Target, a DUF4180 domain-containing protein from Providencia (possibly just one domain of it): MNYQIVTINESPTLIFQNLPTQINDLLNLVMDASLTEGIKTIALPVDELAPAFFTLSSGYAGELLQKLTNYAIHTLIIGDIEHVKKQSKPFNDFVLEANKGHSINFINML

Starting nanobody: QVKLEESGGGLVQAGRSLRLSCAASEHFSNILSMGWFRQAPGKERESVAVIRGYADSTSYADSVKGRFTISRDNAKKTLYLQMNSLKPEDTAVYYCAAQSLSNINAESWGQGTQVTVSS

The two are predicted to dock like this:
């Protein structure tokens, strides 16, 4: 079982778990679930994202999030966001910039 | 916005136990995460124990693992913290906090309850 449907901010949301590490596998998982359920809002637990996501120079985060946005998917990244922001200044800046928009939001979870 | 009210704090001797309660105004099915936090004088507030409802998972600060247990009663809308083998360094104001699925950008905090552990 890779996802549950939960209403967040009055919007049906696919909350994923047991995320695959390879970007194409993750994209396929998300897109298949979104199409099956007719839901365009997803949540990814920050502590399940591949280590490459947090190394911006790897290109992983950029590719993943751009493709999800191109498919009109609103992506929430939930978890201990304060911890991951401290890992690097570039990642902290990335989080702050993403949160100014409406396509990708990092949501600190208690 | 969920309302939270802590109770059960007090003065207790080291080695003894205390149970904190937090009454919530909303059913826990509408809660993304909730838990207990504490702040000792002159220190930053720290996480003690958290339940994350969507994964039915719990996490604990290293300093309390094996001694404290977080739990909840869904029918009573009440969160608990069982604190065993208390130590003077557990002395703090303990806060209940929650994050509602209806507004996940807003954290709700209780007023706090004092726990004082005497040696």
């Amino acid at each position: 079982m890779n996802y549950q449907i939960v209403t967040i901010n009055e919007s049906p949301t696919l909350i994923f778990q047991n995320l695959p590490t390879q970007i194409n596998d993750l994209l396929n998982l998300v897109m298949d679930a979104s199409l099956t359920e007719g839901i365009k809002t997803i949540a990814l637990p920050v502590d399940e994202l591949a280590p490459a996501f947090f190394t911006l120079s790897s290109g992983y985060a950029g590719e993943l999030l751009q493709k999800l946005t191109n498919y009109a998917i609103h992506t929430l990244i939930i978890g201990d966001i304060e911890h991951v922001k401290k890992q690097s200044k570039p990642f902290n800046d990335f989080v702050l910039e993403a949160n100014k928009g409406h396509s990708i939001n990092f949501i600190n979870m208690l | 916005q969920v309302k939270l009210e802590e109770s059960g704090g007090g003065l207790v001797q080291a080695g003894r136990s205390l149970r904190l309660s937090c009454a919530a105004s909303e059913h826990f099915s509408n809660i993304l995460s909730m838990g207990w936090f504490r702040q000792a004088p002159g220190k930053e507030r720290e996480s003690v124990a958290v339940i994350r409802g969507y994964a039915d998972s719990t996490s604990y600060a290293d300093s309390v693992k094996g001694r404290f247990t977080i739990s909840r009663d869904n029918a009573k809308k009440t969160l608990y913290l069982q604190m065993n083998s208390l130590k003077p360094e557990d002395t703090a104001v303990y806060y209940c906090a929650a994050q509602s699925l209806s507004n996940i950008n807003a954290e709700s905090w209780g007023q706090g309850t004092q726990v004082t552990v005497s040696s």

The site is a mostly hydrophobic patch on the target's strands, including V6, I8, I15, P45, I78 and I107, plus loop residues N9 and Q17 and the C-terminal M109 and L110. Numbering runs sequentially along each chain, with no antibody scheme. All structures and binding effects here are computed, and none is measured. Each round modifies the reference, meaning the best design so far, and every substitution is in the nanobody.

## Round 1: A98V

A98 in CDR3 only grazes target L110. With valine there, predicted binding is essentially unchanged, and the reference stays.

V98 is just as peripheral. The nanobody's W109 gains contact with target L110 while its Y54 loses target M109, which may amount to an even trade.

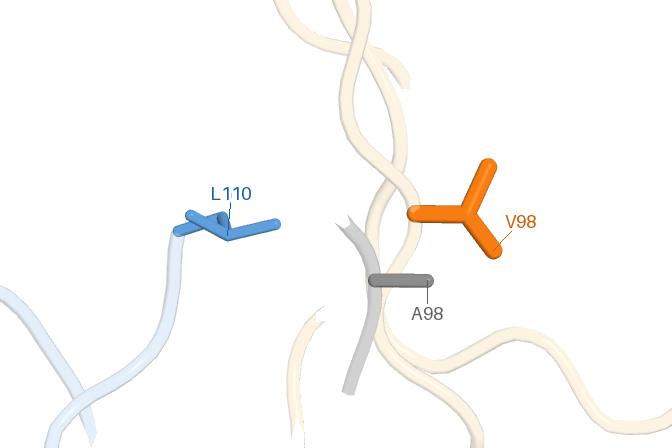
A98V beside target L110, with the old side chain gray, the new one orange and target residues blue. Only one of the repeated predictions is pictured each time, with dashes for its possible hydrogen bonds; a bond that most other predictions lack is treated as absent in the text.

## Round 2: A97L and N103Q

In CDR3, A97 brushes target L110, and the backbone of N103 hydrogen-bonds to target N9. The pair is computed to be unfavorable and is dropped.

The variant cannot be placed reliably on the target. Leucine may crowd the space near L110, but either substitution could be responsible.

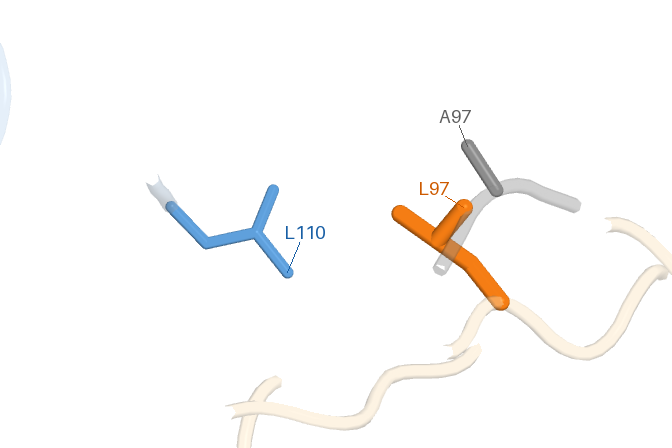
A97L next to target L110.

## Round 3: S33P and I104Q

S33 in CDR1 lightly touches target M109 and L110. I104 in CDR3 rests against target I8 and I107, with a backbone hydrogen bond to N9. The modelled interface deteriorates, so neither substitution is kept.

No dependable binding mode emerges. Glutamine would put a polar amide against two isoleucines, and proline could distort the CDR1 backbone.

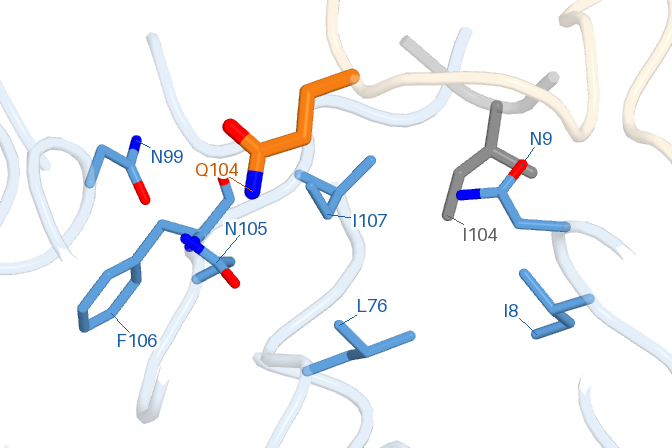
I104Q overlaid on the reference pose, near target I8, N9 and I107.

## Round 4: S33T and Y54W

S33 sits at the edge of target M109 and L110, while Y54 in CDR2 lies against target I15, I78 and M109. Predicted binding is reduced, and the reference holds.

The variant's placement is uncertain. Both side chains grow, so crowding near M109 is plausible, though their effects cannot be separated.

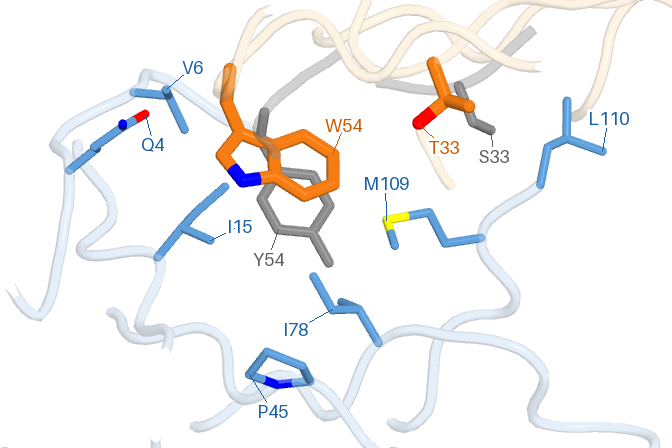
Y54W and S33T, with target I15, I78, M109 and L110 among the residues shown.

## Round 5: Y54F

This removes only the hydroxyl from the ring that contacts target I15, I78 and M109. The modelled interface improves, and Y54F enters the reference.

F54 now sits against target V6 and I15. A plain phenyl ring probably suits this nonpolar surface because it has no hydroxyl to strip of water.

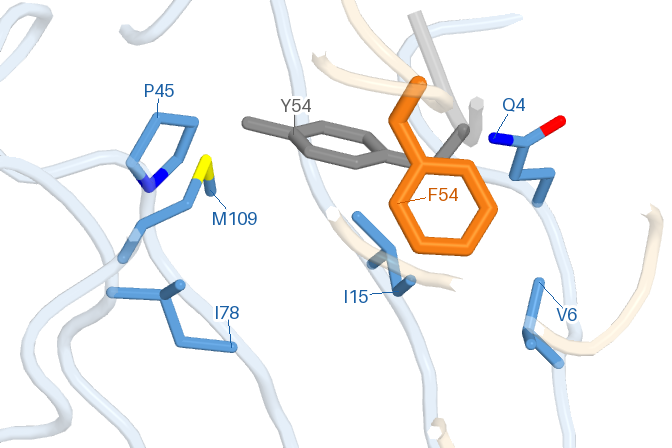
Y54F among target residues including V6, I15, I78 and M109.

## Round 6: S33A and G53L

S33 has only glancing contact with target M109 and L110, and G53 in CDR2 has no consistent partner. Together the substitutions are computed to be favorable, and both carry forward.

The contacts don't explain the gain: A33 remains marginal, and L53 has no stable contact either.

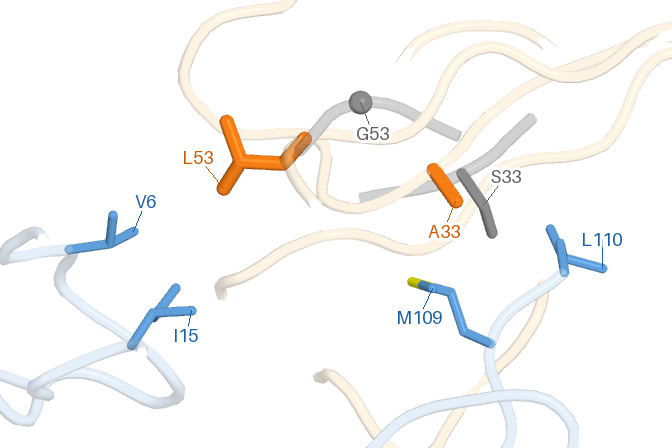
S33A and G53L near target V6, I15, M109 and L110.

## Round 7: L53Y and F54G

In the reference, L53 has no regular partner and F54 leans on target I15. Predicted binding stays about level, so the pair is not adopted.

G54 makes no lasting contact, and the nanobody's Q99 loses its packing against target M109. Y53, however, reaches target I15 and hydrogen-bonds to Q4, so its ring may compensate for the one removed next door.

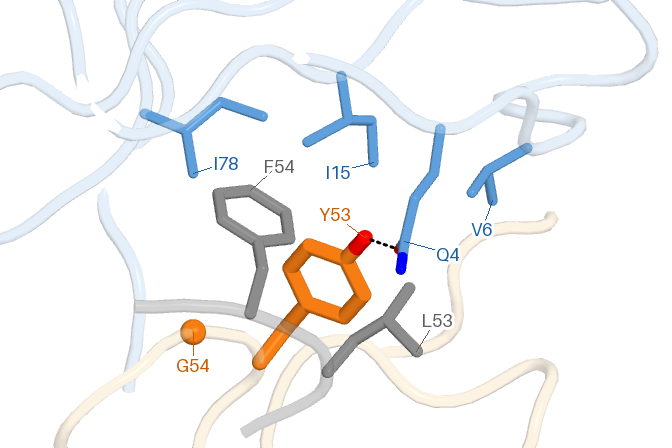
L53Y and F54G with target Q4, V6, I15 and I78.

## Round 8: L32V and A55V

L32 in CDR1 presses against target M109, while A55 in CDR2 makes no persistent contact. The modelled interface deteriorates sharply, and both are discarded.

There is no trustworthy complex to inspect. Valine at 32 may be too short to reach M109, although A55V could also contribute.

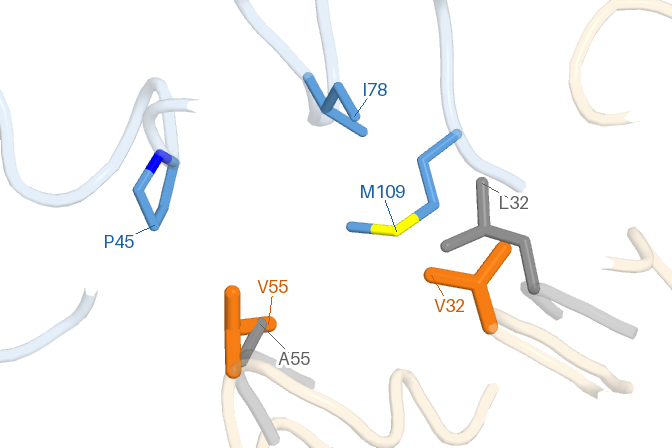
L32V and A55V near target P45, I78 and M109.

## Round 9: T58P and E107Q

T58 in CDR2 has no steady partner, and E107 in CDR3 lies along target L110. Predicted binding is improved, making this the new reference.

Q107 keeps the L110 contact, and P58 stays clear of the target. The nanobody's A97 now packs against target L110, while its Q99 loses packing with target M109. A neutral amide may suit the target's C-terminal carboxylate better than glutamate does, or proline may stiffen CDR2; the round cannot tell these apart.

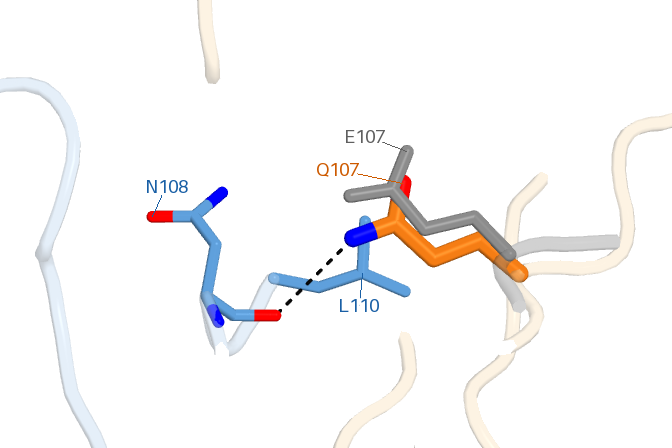
E107Q beside target N108 and L110.

## Round 10: R52D and I104V

R52 in CDR2 contacts target M109 and hydrogen-bonds to the L110 backbone. I104 meets target I8 and I107 and bonds through its backbone to N9. This combination is computed to be favorable, and the reference takes both.

D52 still touches M109 but loses the hydrogen bond, while V104 preserves the isoleucine's contacts. The nanobody's A33, L53 and F54 gain packing against target M109, I15 and P45, respectively. Smaller side chains may let the surfaces settle closer, though neither substitution can be credited alone.

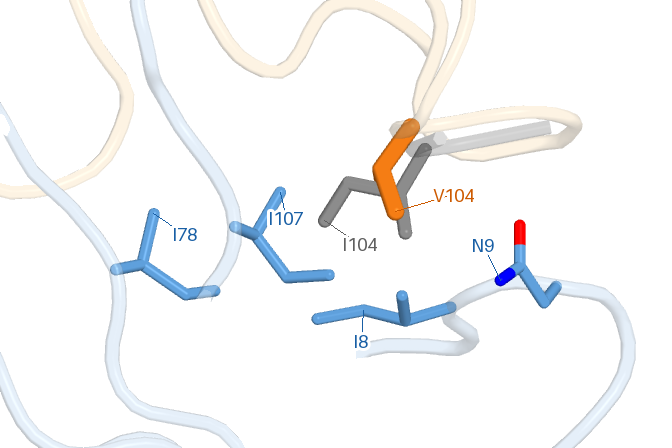
I104V against target I8, N9, I78 and I107.

## Round 11: L101I and S102D

L101 in CDR3 covers target V6 and I8 and shares a backbone-to-backbone hydrogen bond with N9, which S102 only skims. Predicted binding is greatly reduced, and the reference is retained.

The variant finds no reliable orientation. Isoleucine's branch near the backbone might disturb the N9 pairing, or aspartate might be repelled by nearby target E10.

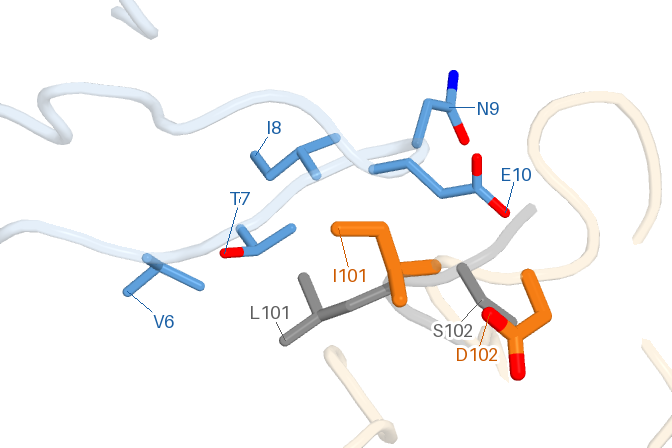
L101I and S102D superimposed on the reference pose, along target V6 through E10.

## Round 12: F54G

F54 now nestles among target I15, P45, I78 and M109, with a backbone hydrogen bond to Q17. Glycine is computed to be strongly unfavorable and is not kept.

G54 has no sustained contact, the nanobody shifts, and its L53 loses target I15. Unlike in round 7, there is no Y53 to stand in, and the deleted ring was more extensively engaged, which likely explains the difference.

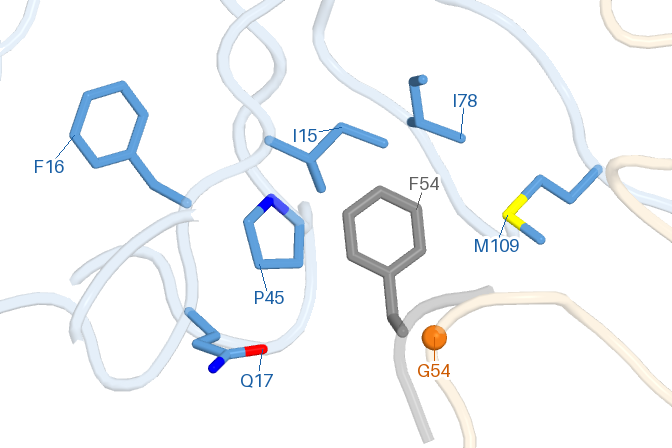
F54G with surrounding target residues, including I15, Q17, P45, I78 and M109.

## Round 13: L32H

L32 sits against target I78 and M109. With histidine, the modelled interface deteriorates severely, so leucine stays.

The complex is no longer predicted with confidence. A flat, polar imidazole is probably a poor match for these two hydrophobic side chains.

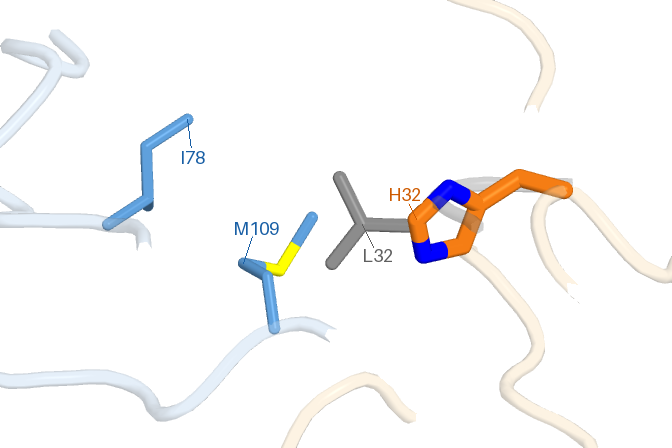
L32H facing target I78 and M109.

## Round 14: F54S and V104I

F54 occupies the patch formed by target I15, P45, I78 and M109, and V104 contacts target I8 and I107. Predicted binding is reduced by a wide margin, and the pair is set aside.

No well-defined pose results. F54S is the likelier cause, since earlier references accommodate I104 and removing the ring alone is costly in round 12.

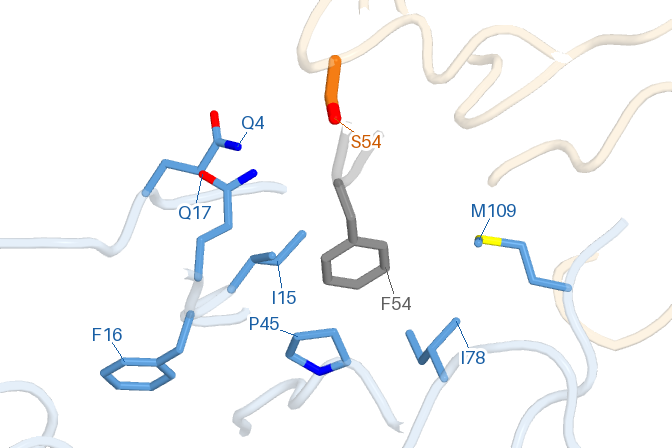
F54S laid over the reference pose, near target I15, P45, I78 and M109.

## Round 15: L32T

Threonine replaces the leucine that contacts target I78 and M109. It is computed to be highly unfavorable, leaving the reference as it is.

Again the pose is unreliable. Taken with the histidine and valine variants, this suggests position 32 needs both leucine's reach and its nonpolar character.

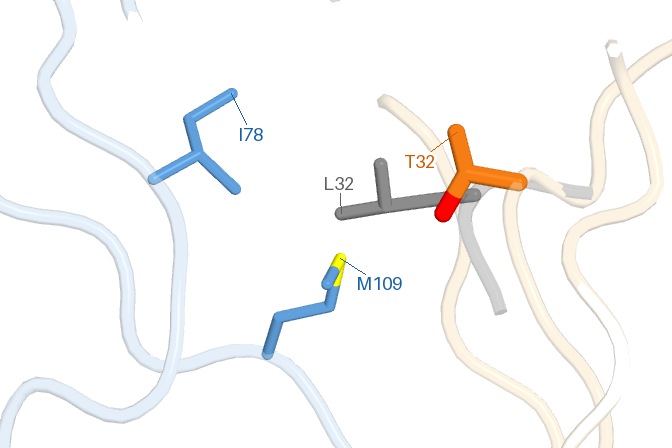
L32T mapped onto the reference pose, beside target I78 and M109.

## Round 16: L101K

L101 lies across target V6 and I8, with its backbone paired to N9. The modelled interface deteriorates drastically, and lysine is rejected.

No credible docked arrangement remains. Lysine likely brings a charge onto a hydrophobic strand while giving up leucine's branched packing surface.

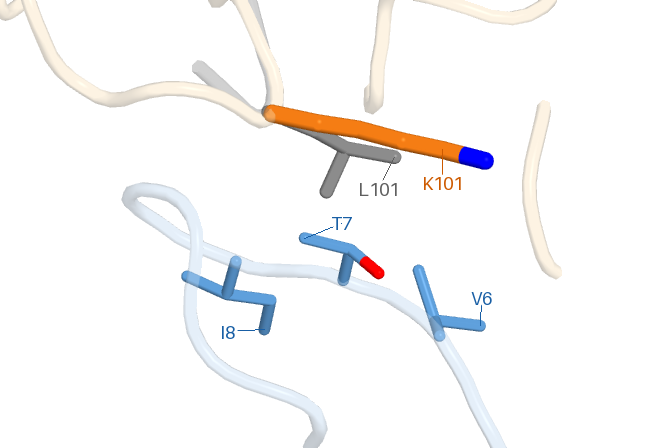
L101K placed on the reference pose, over target V6, T7 and I8.

## The resulting design

The best design overall comes from round 10 and carries S33A, R52D, G53L, Y54F, T58P, I104V and E107Q. Its interface is confidently modelled, and its predicted binding is far better than that of the starting nanobody.

Final sequence: QVKLEESGGGLVQAGRSLRLSCAASEHFSNILAMGWFRQAPGKERESVAVIDLFADSPSYADSVKGRFTISRDNAKKTLYLQMNSLKPEDTAVYYCAAQSLSNVNAQSWGQGTQVTVSS

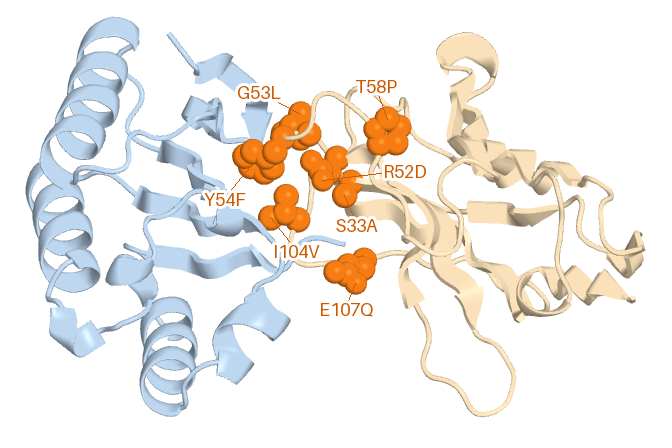
The final complex, with the target pale blue, the nanobody pale orange and side chains that differ from the start as orange spheres.

The predictions favor nonpolar side chains of well-matched size on this target. The best-supported anchors are the nanobody's L32 on target I78 and M109, its F54 among target I15, P45, I78 and M109, and its L101 on target V6 and I8. Phenylalanine is preferred to tyrosine at 54. A compact aliphatic residue at 104 suits target I8 and I107, and the backbones of 101 and 104 hydrogen-bond to target N9.

Around the target's C-terminus, the favored design puts A33 and D52 against M109 and surrounds L110 with F37, A97, Q99, Q107 and W109. The nanobody's Q99 also hydrogen-bonds to the target backbone at N108 and L110. The preferences at 33, 52, 53, 58, 104 and 107 are less certain, because those substitutions come in pairs.

The predictions argue against polar or shorter residues at 32, a charge at 101, and removing the ring at 54 without a neighboring aromatic to cover for it. More tentatively, they disfavor added bulk at 33 or 97 and a polar side chain at 104.